# Minibinder substitutions against sterol-4-alpha-carboxylate 3-dehydrogenase

The target was a bacterial sterol-4-alpha-carboxylate 3-dehydrogenase (decarboxylating), possibly a single domain of it. Its site included a partly nonpolar helix face and a neighbouring loop rich in polar and charged residues.

Target sequence: MLAANGQAGLATCALRPHLIWGPRDTQLIPRLIERAKRGQLRRVGDGKNLISMVYVENAAHAHLQAADALSLSSPVAGQAYFINEPEPVNLWDWINTLLDRAGLPPVAKSISAGTASAIGTMLESVHTLFGISSEPRMTRFLASQLSCSHWYRVDKARHDFGFEPLVTVEEGLRRLEPELH

Starting minibinder, 71 residues: MSYYENGIPEFIYILNKGKMSRVADPEPEVLKLMKQILDAMEDLRKAGVRDSEEWKQLAKNGRKFLDEALQ

In silico complex, binder last:
């Protein structure tokens, strides 16, 4: 899509929202809640990793702001933007706050990143060997995602189209709470 | 003159580190994310955050794209 910018009078930009969460989530939050209820959710690593996330209404607002600013002559044309809360969150703090709002105890157990990766390798191998099509309970990719920091600056979006979150992480969790029970 | 042909950028996606741009046919998971974003745009409208003709057209185009991709 960026390669099409300026062709036939079109102005385009790319938005890259990282880890969208909020009401009507069918993927991330339901999976976390299910694993927590089954006693299968463990902290991976030392619990210090920082993650960029974006509450869905903030992501939606960013799309609208970018559209307002987009024209053939604007600084937005042909650009790509990360869209996430300006401050990254501690993943495990966010998970425990989510669990608390769901009426569930905080994550009590942990495994090292290395152990999780080894389990992931083993389970991936078992699924391949026996032709199991379902996603393994742990993978090397998931072990990395749960234990390493992944965050991005959003200064470019703030400067070019005024991106600012409308909803704080705390308020987002509050609005999500009815769906957690 | 803006290019939101379908109301949502064609490359709404979750990015991996090290990839700046990804253009692909919409995967089912991307379509679910697009729907979630479009529903949140309606939440913003109901809350009185923005209610311009440009925003209404963006949402309308996005819904049209989503409906066509699901056929």
């Amino acid at each position: 899509m960026l390669a099409a910018n300026g062709q036939a009078g079109l102005a385009t930009c790319a938005l890259r929202p990282h880890l969208i969460w909020g009401p009507r989530d069918t993927q991330l939050i339901p999976r976390l809640i299910e694993r927590a209820k089954r006693g299968q959710l463990r902290r991976v690593g030392d619990g210090k990793n920082l993650i960029s996330m974006v509450y869905v209404e903030n992501a939606a607002h960013a799309h609208l702001q970018a559209a307002d600013a987009l024209s053939l002559s604007s600084p937005v044309a042909g650009q790509a933007y990360f869209i996430n809360e300006p401050e990254p969150v501690n993943l495990w703090d966010w998970i425990n706050t989510l669990l608390d709002r769901a009426g569930l105890p905080p994550v009590a157990k942990s495994i090292s990143a290395g152990t999780a990766s080894a389990i992931g390798t083993m389970l991936e191998s078992v699924h391949t060997l026996f032709g199991i099509s379902s996603e393994p309970r742990m993978t090397r990719f998931l072990a990395s995602q749960l234990s390493c920091s992944h965050w991005y600056r959003v200064d470019k979006a703030r400067h070019d189209f005024g991106f600012e979150p409308l909803v704080t992480v705390e308020e987002g969790l509050r609005r999500l709470e009815p769906e957690l029970h | 003159m803006s290019y939101y042909e379908n109301g949502i950028p064609e490359f709404i996606y979750i990015l991996n580190k090290g990839k700046m741009s990804r253009v692909a046919d919409p995967e089912p998971e991307v379509l679910k994310l697009m729907k979630q974003i479009l529903d949140a745009m309606e939440d913003l409208r109901k809350a009185g955050v923005r209610d311009s003709e440009e925003w209404k057209q963006l949402a309308k185009n996005g819904r049209k794209f989503l409906d066509e991709a699901l056929q």

No binder here was made or assayed; structures and outcomes alike were computed.

Initially, the binder's first helix laid Leu33, Ile37, Ala40, Met41 and Leu44 across a patch that included target Ile20, Val56, Ala60, His63 and Leu64. Binder Gln36 hydrogen-bonded to the backbone of target Gly22 and Pro23, while binder Asp39 and Asp43 formed salt bridges with target Arg24.

Each variant was built on and compared with the working design, meaning the best so far. Residues belong to the binder unless marked as the target's.

## p.Asn16Tyr and p.Ala40Met

When the binder underwent p.Asn16Tyr and p.Ala40Met, its complex was predicted to form less readily. In the first strand, Tyr16 reached target Leu10, where asparagine had lacked a steady partner. Met40 kept alanine's contacts with target Val56 and Glu57 and added target Ala60, but Asp39 lost its salt bridge. The longer methionine may have crowded the helix interface, although neither substitution was isolated. Both were dropped.

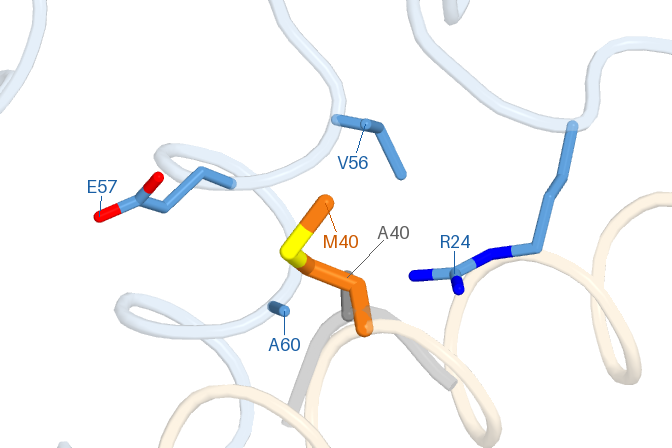
The p.Ala40Met site, with the old side chain in gray, the new in orange, and target Arg24, Val56, Glu57 and Ala60 in blue. Throughout, dashed lines are the polar contacts of just the one model drawn; the text goes by what most predictions agree on, which may be fewer bonds.

## p.Asp43Pro

Once p.Asp43Pro was made, the binder was expected to grip the target far more loosely than the working design did. Asp43 had paired with target Arg24 while lying near the like charge of target Glu57; the variant could not be placed reliably. Proline lacks both the charge and a backbone amide hydrogen, so it plausibly disrupted the first helix. Aspartate stayed.

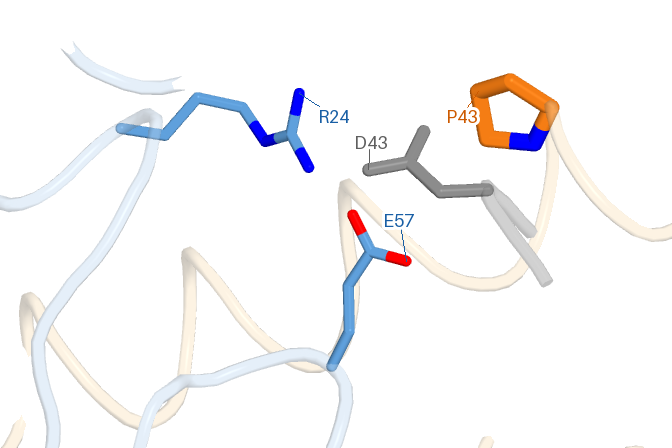
The p.Asp43Pro variant laid onto the earlier pose, beside target Arg24 and Glu57.

## p.Tyr4Phe and p.Asp43Asn

With p.Tyr4Phe and p.Asp43Asn, the binder's predicted hold loosened greatly. Loop residue Tyr4 had made no lasting contact, whereas Asp43 had supplied a salt bridge that neutral asparagine could not. That loss may have mattered, but the variant had no dependable binding position and the two effects could not be separated. Neither was kept.

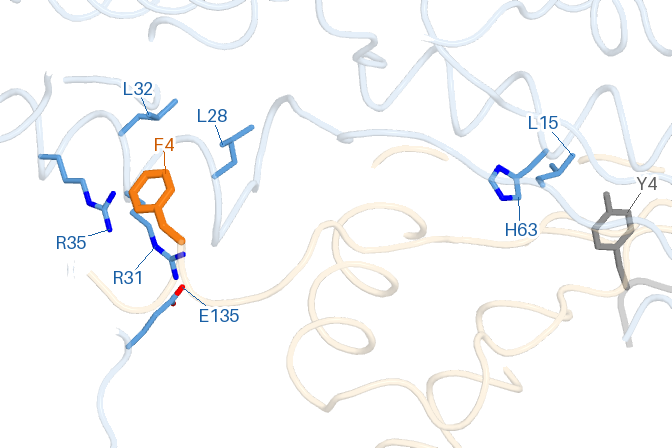
The p.Tyr4Phe site laid onto the earlier pose, with target residues including Leu28, Arg31, Leu32 and Arg35.

## p.Tyr13Ile and p.Trp55Ala

The computed outcome of p.Tyr13Ile with p.Trp55Ala for target engagement was an improvement. In the first strand, Tyr13 had only grazed target Leu15. Ile13 made a backbone hydrogen bond with target Cys13 and nestled against target Leu15, His63, Ala67 and Leu70. In the second helix, Trp55 had rested on target Leu64, which Ala55 scarcely reached.

The binder shifted, bringing Phe11 onto target His63 and Tyr4 onto target Arg16 and Phe82. Beta-branched isoleucine suits strands, and removing tryptophan may have allowed the shift, but neither could be credited alone. Both entered the working design.

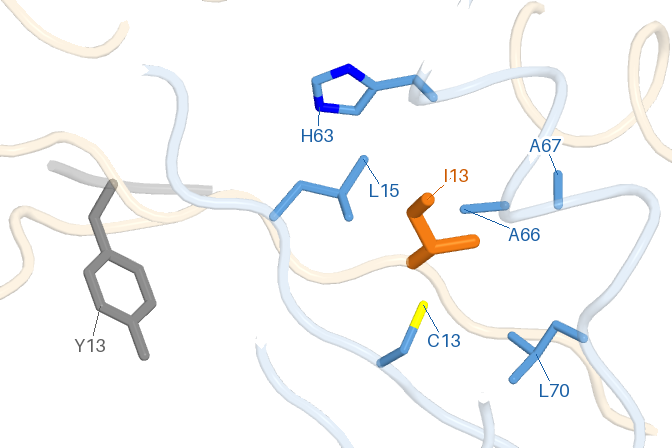
The p.Tyr13Ile site, old binder laid onto the new pose, with target Cys13, Leu15, His63, Ala66, Ala67 and Leu70.

## p.Ile14Ala

Compared with the working design, p.Ile14Ala was predicted to preserve affinity. Strand residue Ile14 had touched target Met1 and Thr12; alanine met target Leu10 instead. Bulk here appeared dispensable, but isoleucine remained.

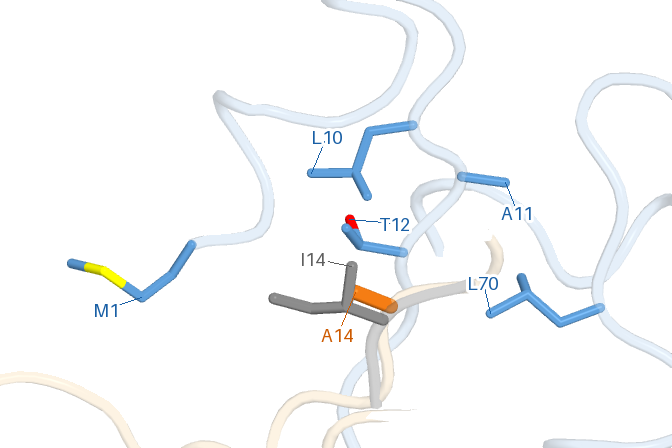
The p.Ile14Ala site with target Met1, Leu10, Ala11, Thr12 and Leu70.

## p.Leu15Phe

After p.Leu15Phe, the complex was expected to form about as readily. Binder Leu15 had paired its strand backbone with target Ala11 and leaned on target Leu70, while phenylalanine held no steady contact. The contacts did not explain why this cost so little. Leucine was retained.

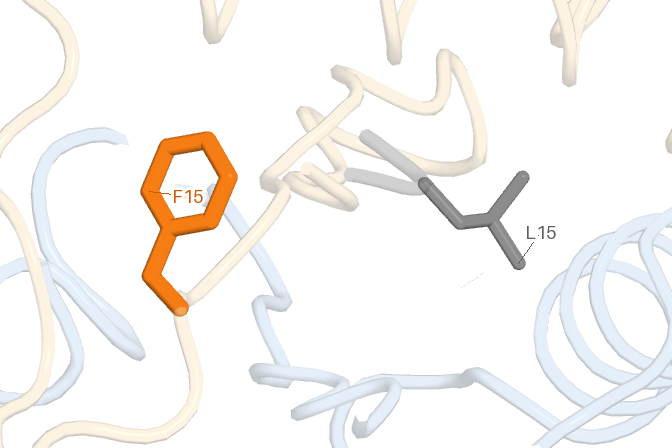
The p.Leu15Phe site, old binder laid onto the new pose, with no target residue near enough to draw.

## p.Met41Ile

Once p.Met41Ile was made, the modelled grip was about as tight as the working design's. Isoleucine kept this helix position's contacts with target Ala60 and Leu64 but lost target His63. Either hydrophobic side chain seemed adequate, and methionine stayed.

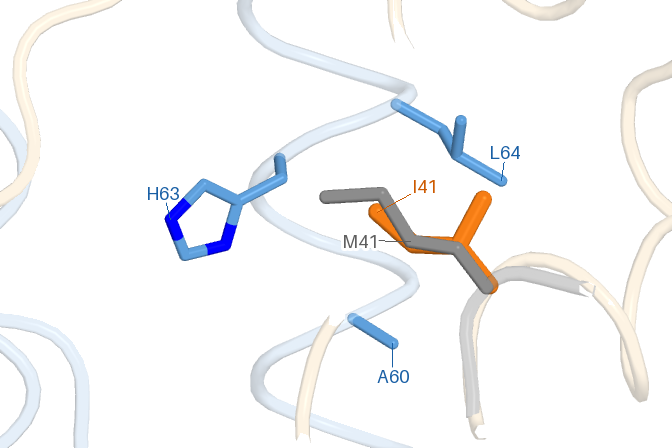
The p.Met41Ile site with target Ala60, His63 and Leu64.

## p.Glu10Gln

With p.Glu10Gln, the predicted hold was essentially unchanged. Loop residue Glu10 had touched target Ala14 and formed a salt bridge with target Arg16. Glutamine merely lay against that arginine, suggesting the charge pair added little. It was not adopted.

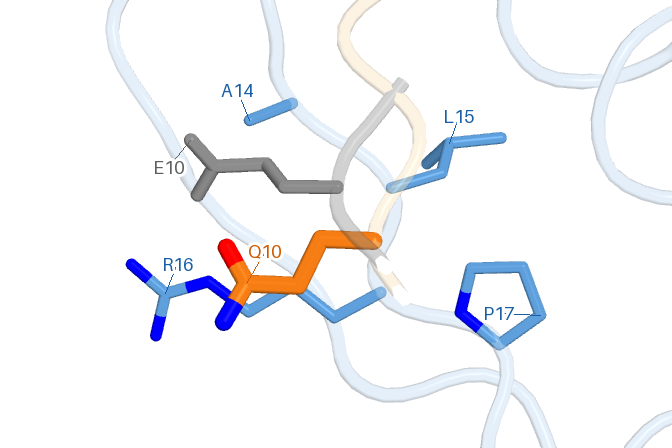
The p.Glu10Gln site with target Ala14, Leu15, Arg16 and Pro17.

## p.Glu54Ala

The predicted result of p.Glu54Ala was better engagement of the target. In the second helix, Glu54 had put a negative charge close to target Asp68, whereas alanine settled against target Ala67. Relief of repulsion was the likely benefit, apparently outweighing lost contacts between Tyr4 and target Arg16 and between Met41 and target Ala60. Ala54 joined the working design.

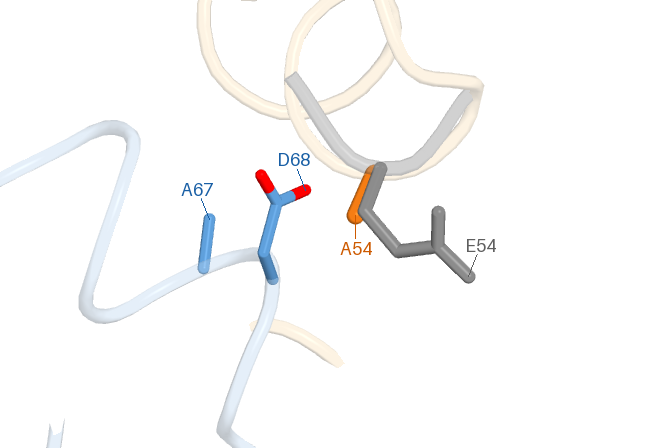
The p.Glu54Ala site with target Ala67 and Asp68.

## p.Leu15Ala

Relative to the updated working design, p.Leu15Ala was predicted to maintain affinity. Alanine preserved the backbone bond to target Ala11 and still touched target Leu70, so a large side chain seemed unnecessary. The working design stood.

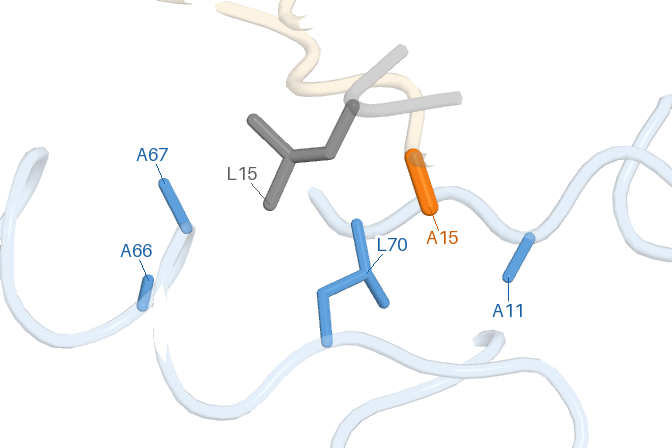
The p.Leu15Ala site with target Ala11, Ala66, Ala67 and Leu70.

## p.Glu5Lys

When the binder carried p.Glu5Lys, the modelled complex formed about as readily. Loop residue Glu5 had no regular partner, and lysine only brushed target Glu135 and Phe141, probably too lightly for the charge reversal to matter. It was set aside.

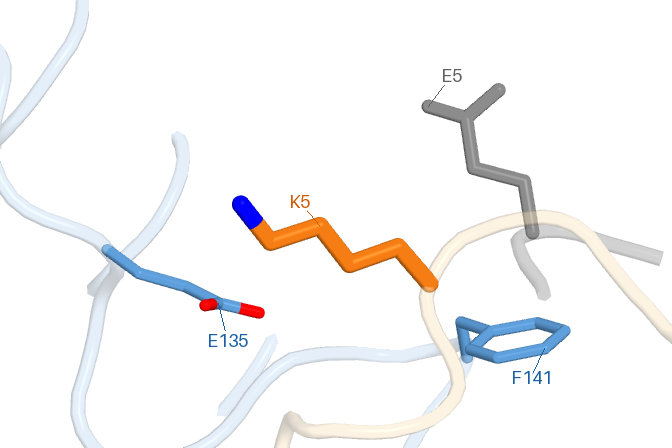
The p.Glu5Lys site with target Glu135 and Phe141.

## p.Asp43Arg

Once p.Asp43Arg was made, the binder was expected to grip about as tightly as before. Arginine traded the salt bridge with target Arg24 for one with target Glu57, while sitting near the former's positive charge. Gln36 lost its hydrogen bonds to the target loop, but Ala40 and Met41 regained packing. These changes may have cancelled out, and Asp43 remained.

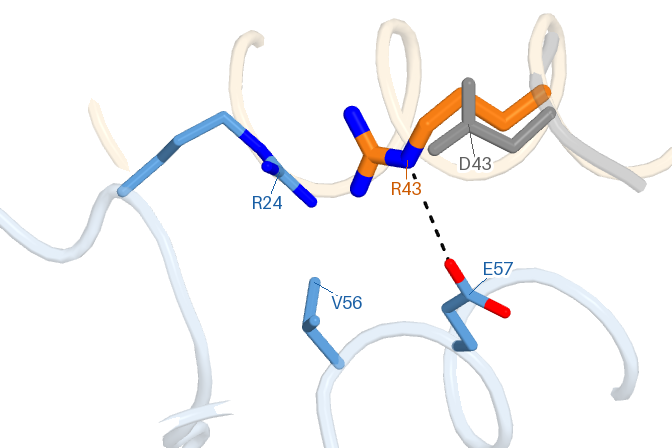
The p.Asp43Arg site with target Arg24, Val56 and Glu57.

## p.Asn16Asp and p.Arg50Tyr

With p.Asn16Asp and p.Arg50Tyr, the computed hold stayed about the same. Position 16 touched target Leu10 either way. Loop residue Arg50 had hydrogen-bonded to target His61 and formed a salt bridge with target Asp68. Tyrosine hydrogen-bonded to that aspartate instead and still covered target His61, Leu64 and Gln65, perhaps a comparable arrangement. Neither substitution was carried forward.

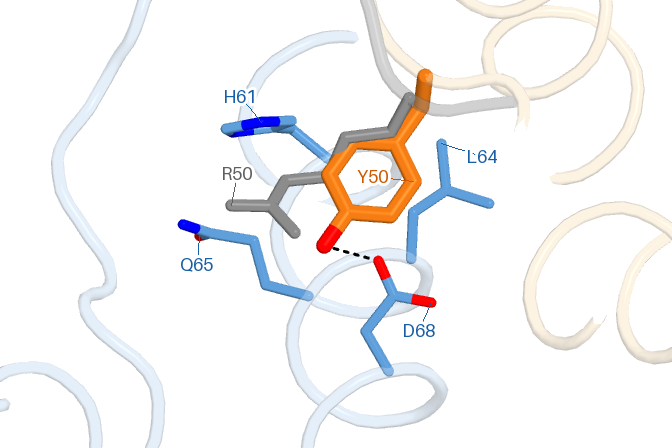
The p.Arg50Tyr site with target His61, Leu64, Gln65 and Asp68.

## p.Leu15Ile

For predicted engagement, p.Leu15Ile brought no real change. Like leucine, isoleucine bonded to the backbone of target Ala11 and contacted target Leu70. This was consistent with a position tolerant of side-chain shape, and leucine stayed.

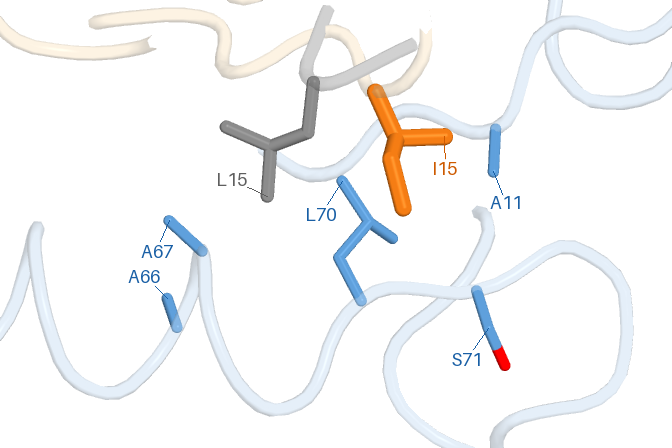
The p.Leu15Ile site with target Ala11, Ala66, Ala67, Leu70 and Ser71.

## p.Leu33Ile

Against the working design, p.Leu33Ile was predicted to preserve affinity. Helix residue Leu33 had rested on target Ile20, whereas isoleucine only skimmed target Ile20 and Gln27. Gains elsewhere, including Leu58 against target Leu64, may have compensated. The substitution was not kept.

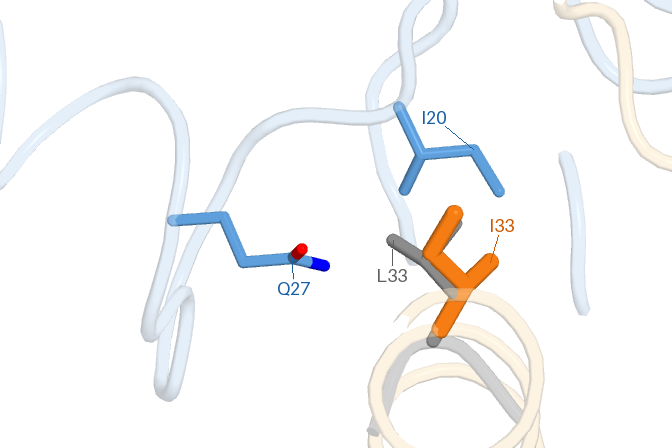
The p.Leu33Ile site with target Ile20 and Gln27.

## p.Tyr4Phe

After p.Tyr4Phe alone, the complex was predicted to form about as readily. Tyr4 had no stable contact by then, and phenylalanine reached target Leu19, Leu142 and Gln145 without evident benefit, so tyrosine remained. This pointed toward p.Asp43Asn as the cause of the earlier paired loss, though the binder had since changed.

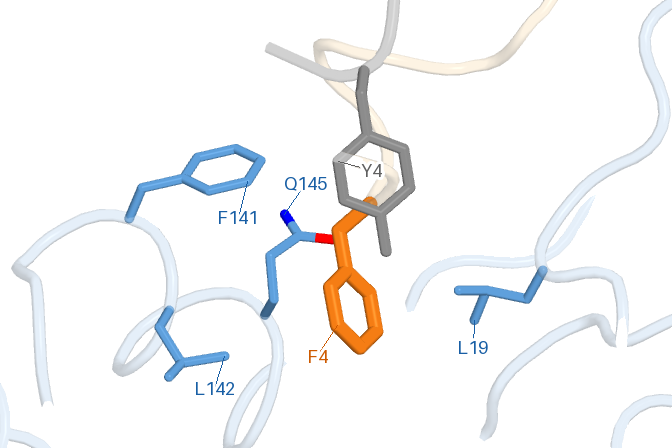
The p.Tyr4Phe site, old binder laid onto the new pose, with target Leu19, Phe141, Leu142 and Gln145.

## p.Arg22Leu

Once p.Arg22Leu was made, the binder was predicted to grip far more tightly than the working design did. In the second strand, Arg22 had found no consistent partner. Leucine packed against target His63, while Ile13 gained target Ala66 and Met20 gained target Ala67. Replacing a long, charged side chain with a compact nonpolar one probably let both strands close onto the target helix. The substitution was kept.

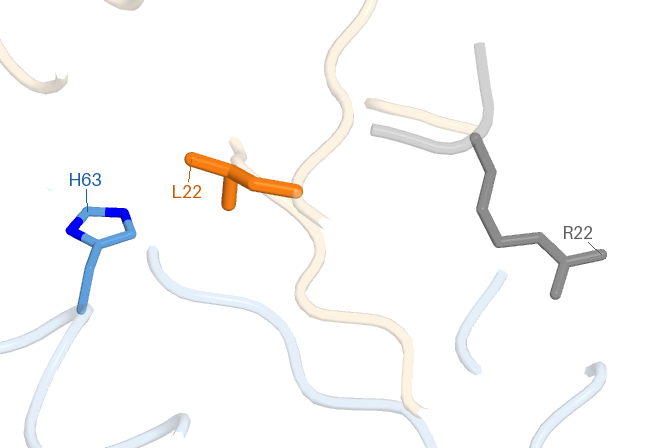
The p.Arg22Leu site, old binder laid onto the new pose, with target His63.

## Combining p.Tyr13Ile, p.Arg22Leu, p.Glu54Ala and p.Trp55Ala

The best design carried these four substitutions and was predicted to bind far better than the start, with a confidently modelled interface.

Final sequence: MSYYENGIPEFIIILNKGKMSLVADPEPEVLKLMKQILDAMEDLRKAGVRDSEAAKQLAKNGRKFLDEALQ

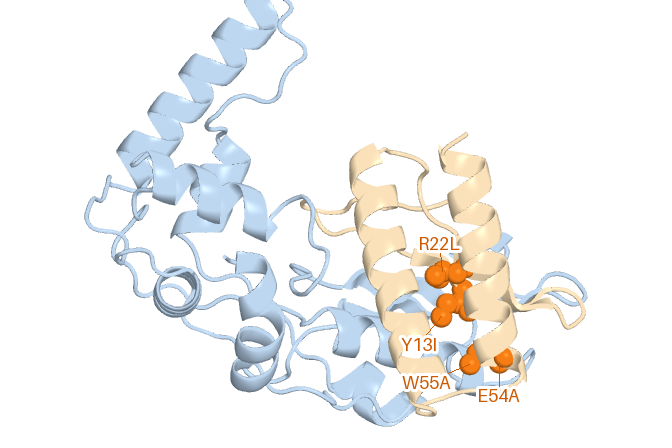
The whole final complex, with the target pale blue, the binder pale orange, and side chains differing from the start as orange spheres.

The predictions favored a binder that engaged this target with both strand and helix. Backbone hydrogen bonds joined Phe11, Ile13, Leu15 and Lys17 to target Leu15, Cys13, Ala11 and Gly9, respectively. Nonpolar Leu33, Ile37, Met41 and Leu44 covered target Ile20 and the helix face, flanked by polar contacts from Gln36, Asp43 and Arg50.

The clearest preferences were nonpolar leucine at 22 beside target His63, small, uncharged alanine at 54 near target Asp68, and isoleucine at 13 together with alanine at 55. Position 43 accepted aspartate or arginine, each finding a salt-bridge partner, while positions 5, 10, 14 and 15 tolerated the replacements tried. The predictions argued against arginine at 22, an acid at 54, proline at 43 and, less certainly, asparagine at 43 or added bulk at 16 and 40 together.